Biochemist: The target is a MarR family winged helix-turn-helix transcriptional regulator from Acetobacteraceae.

Target sequence: MEPAPTVSRPALMPDGTDAAFRAMVHDTLAFAARIEEVRRLFGELIDLSASSYTLLITVRHLQKQDGVSVSEAATHLHLSGSAVTIEANRLSKLGLVTRHPDPQDRRRVLLRVTPLAEARLRQLAPVQAQANDALFACLDAEGFRRFAGTMRGLVGCAEDALGILEHATRRKAG

Starting minibinder: DDRERRRRNDRLAAAIEFLIDLADKARRRKRRGGDSDRSRRLKKVLRKLARLFARRARESGGERVRRQFRKLRKLAAQL

The two are predicted to dock like this:
């Protein structure tokens, strides 16, 4: 008795089974775990927890000219505003992030990385490059473009799918 | 191309030098009775990164990079 396939689209069953699909899911989870492990290593190198490190790089990425609000960072990280506030306070005490009133709405607080944080990240950058180059060593330029595009699409699909599942579980609970 | 190879070697040398500095600072802290948990965590991180860099250090072919890599391994072992 053969187990039922875990996917039905023929495009995801190249040999008529779900074996390649299941292998792909396994590899995705394994790779994601290695990315997370590497991020924890980067945090350790600059004496930050994984959560503090993650917020620091997010602020640097999103701050643009004026900074990034706690709510914007929280949305990007899929965290609560209070969780982001805790890590932002920690980073502020370490001199790595500043908080400024938004000139356009003084009730909002904007986060920016400090020159000390920039210096720390600049020192880390050569190690980041070596580790990331190794992590993605199997990709050439075209492979990278295809991979990056596919992953962007999959993140979108995953958000849609989780919305559907979240709705279904609420109906059952209700 | 020789330019791209030199840039790769310079980047690798910079990465190893940063790790050497961290290892040396941690070793000095340990000798002064500093935070042993932090030194233990850094030792683990340096071991993982040394394994990652070992192949690249050999393939780089640069004598500078190989000397730096040997120094890093010695300092990490002392943690």
């Amino acid at each position: 008795m053969e187990p039922a396939p875990t996917v039905s689209r023929p495009a995801l069953m190249p040999d008529g089974t779900d074996a390649a699909f299941r292998a792909m899911v396994h590899d995705t989870l394994a790779f994601a775990a290695r990315i997370e492990e590497v991020r924890r290593l980067f945090g350790e190198l600059i004496d930050l927890s994984a959560s503090s490190y993650t917020l620091l790089i997010t602020v640097r990425h999103l701050q643009k000219q004026d900074g990034v609000s706690v709510s914007e960072a929280a949305t990007h990280l899929h965290l609560s505003g209070s969780a982001v506030t805790i890590e932002a306070n920690r980073l502020s005490k370490l001199g790595l992030v500043t908080r400024h009133p938004d000139p356009q709405d003084r009730r909002r607080v904007l986060l920016r990385v400090t020159p000390l944080a920039e210096a720390r990240l600049r020192q880390l950058a050569p190690v980041q490059a070596q580790a990331n180059d190794a992590l993605f060593a199997c990709l050439d330029a075209e492979g990278f473009r295809r991979f990056a595009g596919t992953m962007r699409g999959l993140v979108g699909c995953a958000e849609d799918a989780l919305g559907i599942l979240e709705h279904a579980t609420r109906r059952k609970a209700g | 191309d020789d330019r791209e190879r030199r840039r790769r070697n310079d980047r690798l040398a910079a990465a190893i030098e940063f790790l050497i500095d961290l290892a040396d600072k941690a070793r000095r802290r340990k000798r002064r009775g500093g935070d042993s948990d932090r030194s233990r965590r850094l030792k683990k991180v340096l071991r993982k990164l040394a394994r990652l860099f070992a192949r690249r250090a050999r393939e780089s072919g640069g004598e500078r990079v190989r000397r730096q890599f040997r120094k890093l391994r010695k300092l990490a072992a002392q943690l």

Structural biologist: The structures and binding effects, however plausible, are computed predictions rather than measurements.

Biochemist: The binder's L19, in helix 1, rests on target L45 and V127. Its K48, in helix 2, forms a salt bridge with target E37 and touches L41. Do L19S and K48V weaken or strengthen binding?

Structural biologist: They weaken predicted binding, so the starting design remains our template. S19 only grazes target V127, and V48 only grazes L41. Losing hydrophobic cover and losing a charge pair could both contribute.

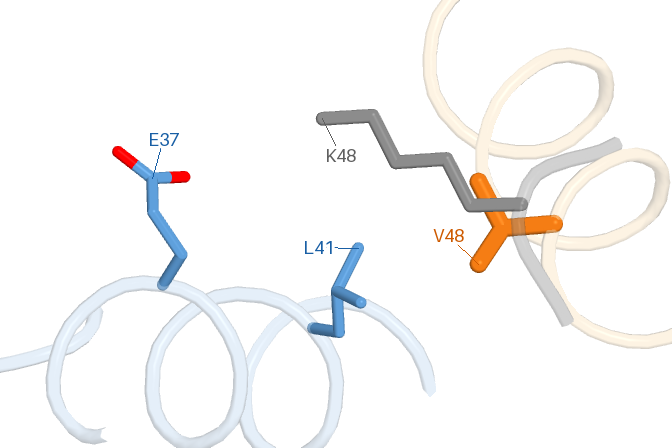
K48V beside target E37 and L41, with the old side chain gray, the new one orange and target residues blue. In every panel, a dashed line is a polar contact in that particular model; the text goes by what most predictions agree on, which may be fewer bonds.

Biochemist: Binder A15 sits against target P126 and V127, binder R38 pairs with target D47, and binder L42 brushes target L45. Should a design with A15Q, R38Y and L42I bind worse than the template?

Structural biologist: Yes, it is predicted to be far worse, with no reliable bound arrangement. Glutamine may crowd the alanine's snug site, and tyrosine cannot keep the salt bridge, but neither explanation is tested alone.

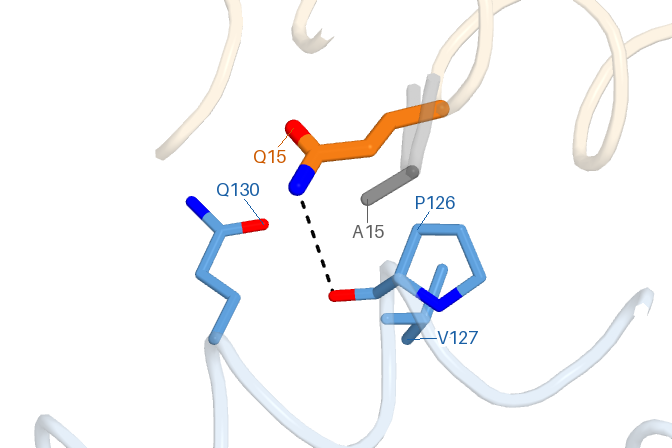
A15Q with target P126, V127 and Q130.

Biochemist: Could R11M and L49F boost affinity? Binder R11 skims target P126 and Q130, while binder L49 lies on target L45 and V127.

Structural biologist: Yes, predicted binding improves, and both enter the template. M11 settles against target P126, and F49 reaches target L41 and F42 as well as L45 and V127. The ring probably fills this hydrophobic patch more fully, though methionine's nonpolar contact could also explain the gain.

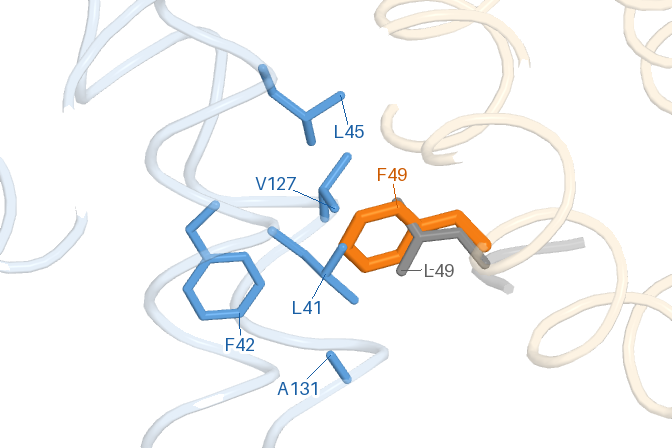
L49F among target L41, F42, L45, V127 and A131.

Biochemist: In helix 1, binder F18 touches target L45, Q123 and L124, and binder L22 also meets L45. Does the design bind better with F18M and L22P?

Structural biologist: No, far worse in the prediction. M18 keeps those contacts and adds target V127, but P22 hardly reaches L45, and binder M11 loses target P126. Proline lacks the backbone hydrogen that a helix needs, making it my main suspect, although F18M may contribute.

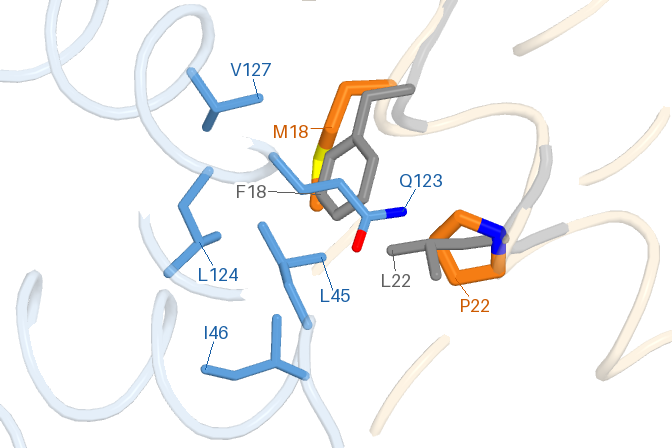
F18M and L22P with target L45, I46, Q123, L124 and V127.

Biochemist: Binder D21 and the loop residue S36 have no stable target contact, and binder L42 just brushes target L45. Before I order D21Q, S36P and L42K, do they hurt binding?

Structural biologist: No, they are predicted to be essentially neutral, and the template stays. K42 forms a salt bridge with target D47 and hydrogen bonds to the backbone of E44 and L45. Q21 grazes target Q123, and P36 makes no lasting contact. Binder R41 loses its salt bridge to target E44, perhaps cancelling the gain.

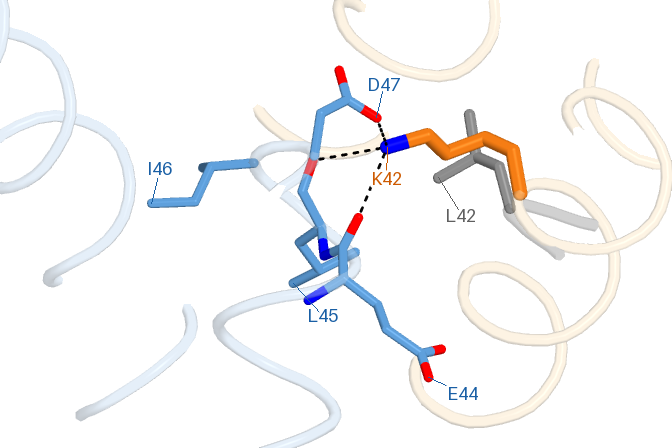
L42K with target E44, L45, I46 and D47.

Biochemist: In helix 2, binder V45 contacts target L41, E44 and L45, and binder F53 contacts target V127 and Q130. Do V45A and F53M weaken or strengthen binding?

Structural biologist: They strengthen it in the model, and both are carried forward. A45 only skims its neighbors, and M53 keeps target Q130. Meanwhile, binder R38, R41 and L42 settle against target D47, E44 and L45, respectively. Smaller side chains may let the helix seat more comfortably.

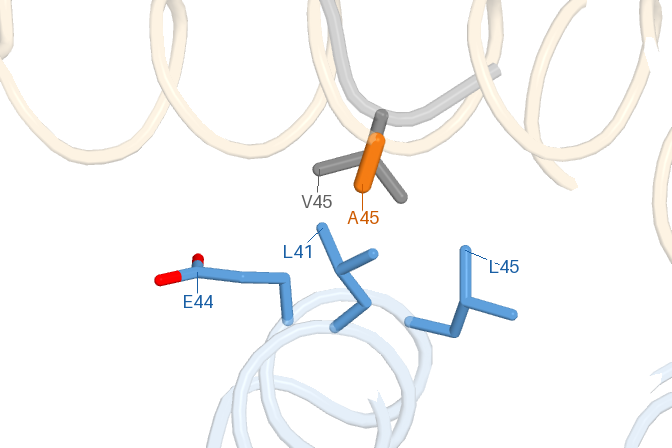
V45A with target L41, E44 and L45.

Biochemist: Binder L42 now rests on target L45, binder F49 covers the hydrophobic patch, and binder R56 bonds to target Q130 and D133. Should L42M, F49L and R56T make binding worse?

Structural biologist: No, it should be about the same, so the template is unchanged. M42 keeps target L45, L49 loses target F42, and T56 gives up the polar bonds. The contacts don't explain why this costs so little, which cautions against crediting F49 alone for the earlier gain.

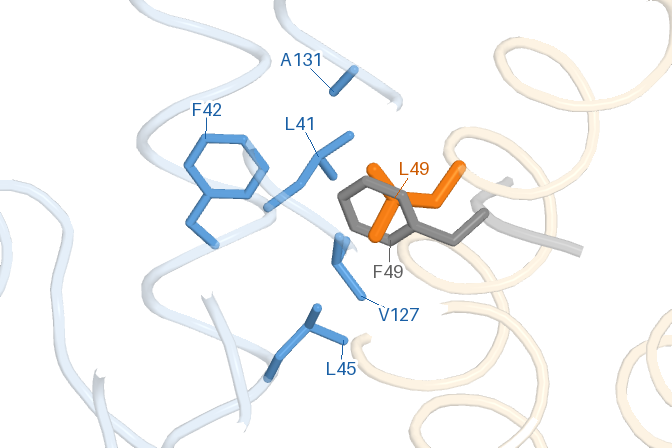
F49L with target L41, F42, L45, V127 and A131.

Biochemist: Binder L12 lies against target Q130, and binder L46 lightly touches target L45. Could L12N and L46R raise affinity?

Structural biologist: No, predicted binding falls sharply, and the model cannot place the binder with confidence. Both replacements swap leucine for a polar side chain, which might disturb the binder's own packing as well as the interface.

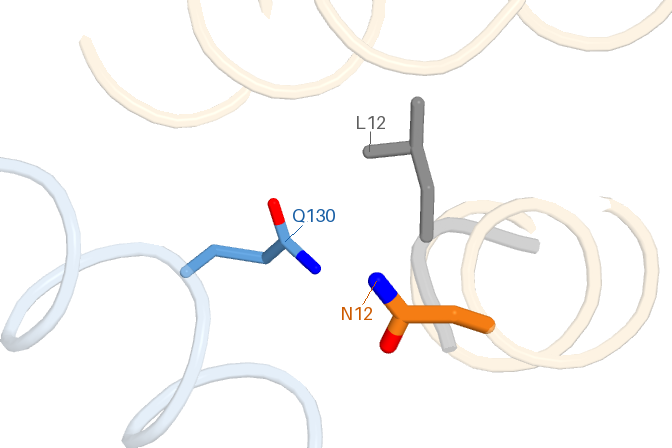
L12N near target Q130, laid onto the template's pose.

Biochemist: Binder F18 meets target L45, Q123 and L124, while binder F49 meets target L41, F42, L45 and V127. Is binding better with F18Y and F49Y?

Structural biologist: No, it is predicted to be worse. Both rings keep their partners, Y18 adds target V127, and Y49 hydrogen bonds to the backbone of target V38. Stripping water from the hydroxyls in these greasy surroundings may cost more than the new bond repays.

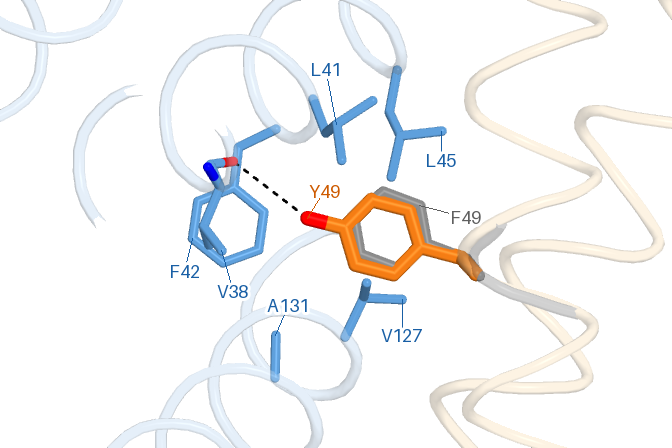
F49Y with target V38, L41, F42, L45, V127 and A131.

Biochemist: Binder L12 leans on target Q130, and binder F49 spans the hydrophobic patch. Before L12Q and F49V go on the order sheet, do they hurt?

Structural biologist: Yes, computed binding suffers greatly. Q12 still touches target Q130, but V49 keeps only target L41, and binder R56 loses its salt bridge to target D133. Valine is probably too short to span a patch that leucine still largely covers, though L12Q may share the blame.

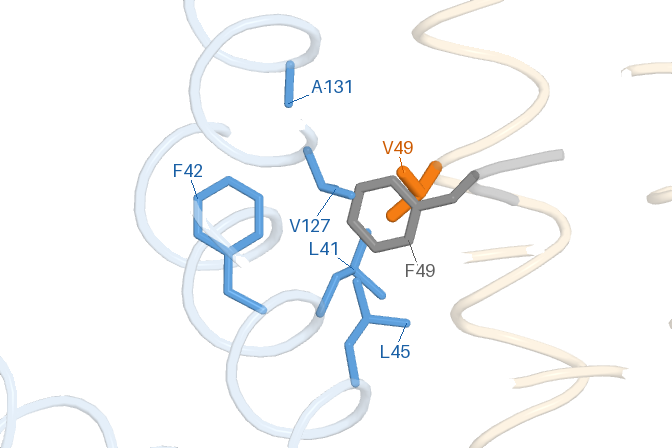
F49V with target L41, F42, L45, V127 and A131.

Biochemist: Binder L42 touches target L45, and binder R56 has a hydrogen bond to target Q130 and a salt bridge to D133. Do L42F and R56K weaken or strengthen binding?

Structural biologist: Neither; predicted binding is steady, and we keep the template. F42 still meets target L45. K56 loses target D133 but bonds to both the side chain and backbone of Q130, which may compensate.

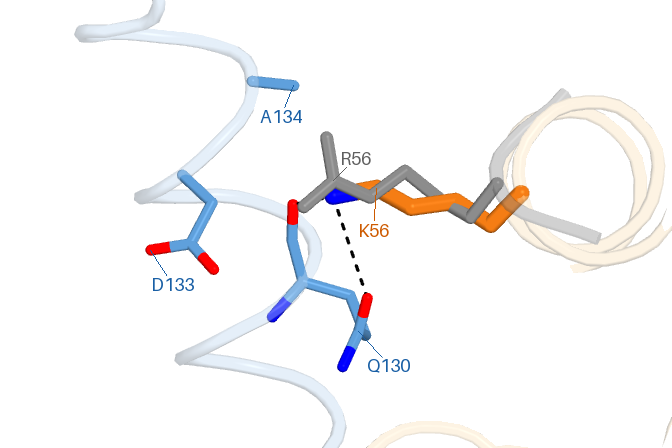
R56K with target Q130, D133 and A134.

Biochemist: Binder F18 and L19 together cover target L45, Q123, L124 and V127, while binder R56 holds target Q130 and D133. Should a design with F18Q, L19D and R56Y bind worse?

Structural biologist: Yes, much worse by prediction, and no trustworthy complex emerges. A likely cause is placing an amide and a negative charge against hydrophobic target residues, though the effect of R56Y cannot be separated out.

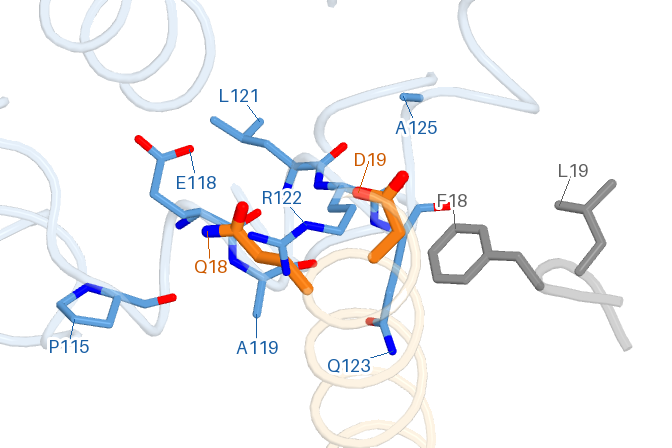
F18Q and L19D laid onto the template's pose, with target P115, E118, A119, L121, R122, Q123 and A125.

Biochemist: Binder L42 sits on target L45, while the binder's A54 in helix 2 and G62 in a loop have no lasting target contacts. Could L42K, A54G and G62E boost affinity?

Structural biologist: Yes, a gain is predicted, and all three join the template. K42 keeps target L45 and takes over the salt bridge to target D47 from binder R38. Binder L46 also closes onto target L45, while G54 and E62 remain off the interface. Lysine seems suited here, with a nonpolar stem and a charged tip, but it appeared in a neutral design earlier, so the surrounding replacements may matter.

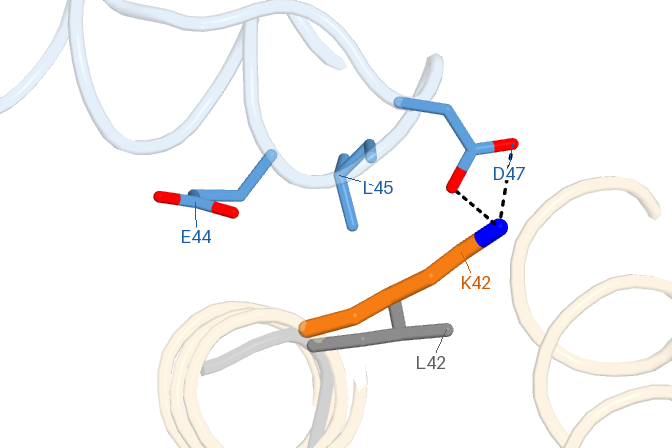
L42K with target E44, L45 and D47.

Biochemist: Binder K48 pairs with target E37 and touches L41, although it is near the target's positive R40. Binder L52 contacts target Q130 and A131. Does the design bind better with K48G and L52Y?

Structural biologist: No, modelled binding is worse. G48 loses contact, while Y52 hydrogen bonds to the backbone of target Q130 and trades A131 for A134. The missing salt bridge and glycine's tendency to loosen a helix may outweigh that bond.

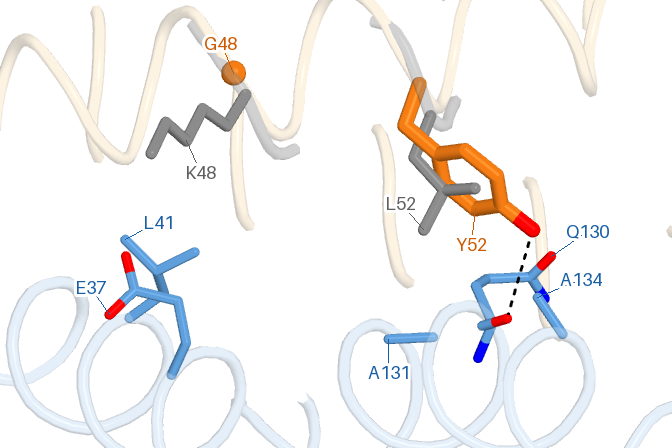
L52Y and K48G with target E37, L41, Q130, A131 and A134.

Biochemist: Binder R41 forms a salt bridge with target E44, and binder L46 rests on target L45. Before I order R41N and L46T, do they harm binding?

Structural biologist: Yes, the predicted loss is large, and the binder's placement becomes uncertain. Asparagine removes the charge, threonine offers less hydrophobic surface, and both are poorer helix formers. Any of these could contribute.

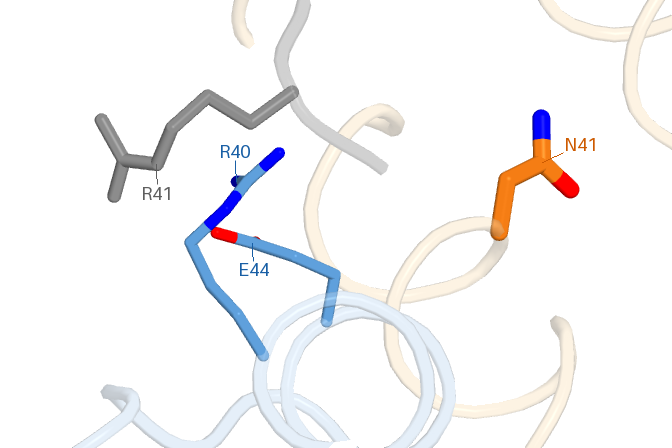
R41N laid onto the template's pose, with target R40 and E44.

Biochemist: Binder L46 and F49 both touch target L45, and F49 also meets target L41, F42 and V127. Do L46I and F49W weaken or strengthen binding?

Structural biologist: Neither, according to the prediction, so the template holds. W49 adds target V38 and A131 and a hydrogen bond to the backbone of L41, while I46 only brushes target L45. The patch seems to have room for a larger ring, but the extra contacts bring no net gain in this pairing.

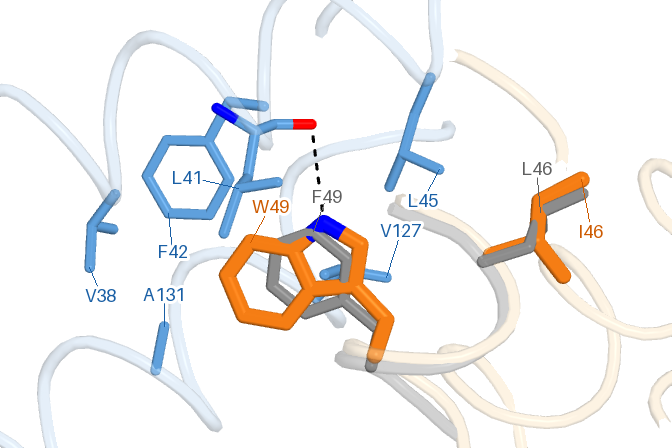
F49W and L46I with target V38, L41, F42, L45, V127 and A131.

Biochemist: Binder A14 touches target P126, and binder F18 lies on target Q123 and L124. Could A14Y and F18M improve affinity?

Structural biologist: No, they are expected to reduce it. Y14 keeps target P126, M18 trades target L124 for P126, and binder M11 loses its hold on that proline. The bulky tyrosine may shift how helix 1 sits, or the ring at position 18 may be missed.

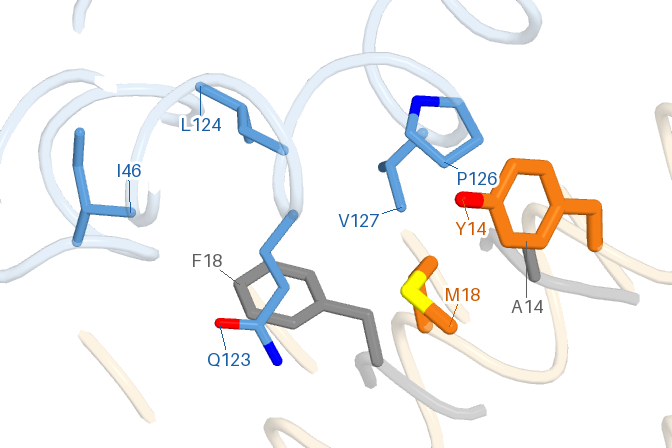
F18M and A14Y with target I46, Q123, L124, P126 and V127.

Biochemist: With binder F18 on target Q123 and L124, and binder L52 on target Q130 and A131, do F18M and L52M give better binding?

Structural biologist: No, predicted binding is worse. Both methionines keep the same partners, so the contacts don't explain it. Every design containing F18M fares worse, suggesting a preference for the rigid ring, although that replacement never appears alone.

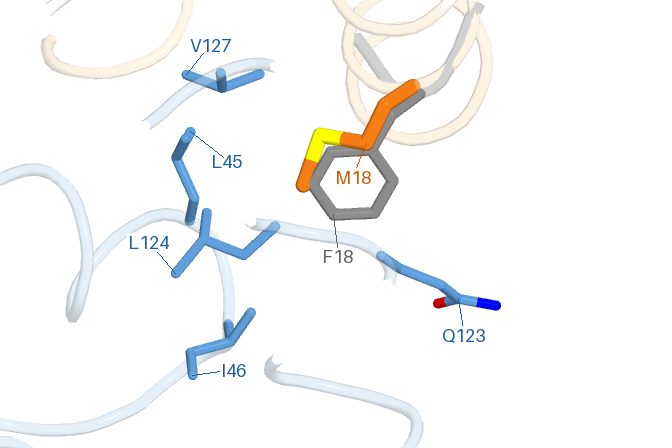
F18M with target L45, I46, Q123, L124 and V127.

Biochemist: Which design is best overall?

Structural biologist: The template carrying R11M, L42K, V45A, L49F, F53M, A54G and G62E. It is predicted to bind far better than the start, and its interface is modelled with confidence.

Its sequence is: DDRERRRRNDMLAAAIEFLIDLADKARRRKRRGGDSDRSRRKKKALRKFARLMGRRARESGEERVRRQFRKLRKLAAQL

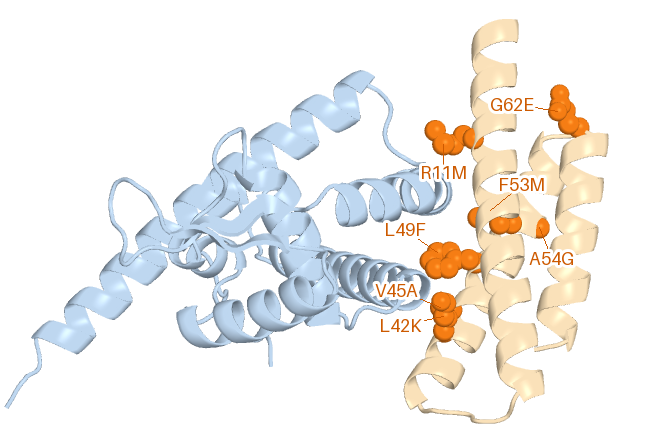
The whole final complex, with the target pale blue, the binder pale orange and side chains that differ from the start as orange spheres.

Biochemist: What does this target want from a binder?

Structural biologist: The predictions favor hydrophobic cover over target L41, F42, L45, L124, P126 and V127. Binder helix 1 supplies M11, F18, L19 and L22, with small alanines at 14 and 15. Helix 2 supplies L46 and a large nonpolar residue at 49, where leucine and tryptophan also appear tolerated. Binder L12, L52 and M53 gather around target Q130, and a small residue at binder position 45 may help the fit.

At the rim, they favor positive side chains at binder positions 41, 42 and 48, facing target E44, D47 and E37, while binder position 56 is more forgiving. Because the replacements come in groups, each preference is an inference. With that caution, the predictions argue against polar residues at binder positions 12, 18, 19 and 46, methionine at 18, bulk at 14 or 15, valine or tyrosine at 49, and proline or glycine at helical positions that contact the target.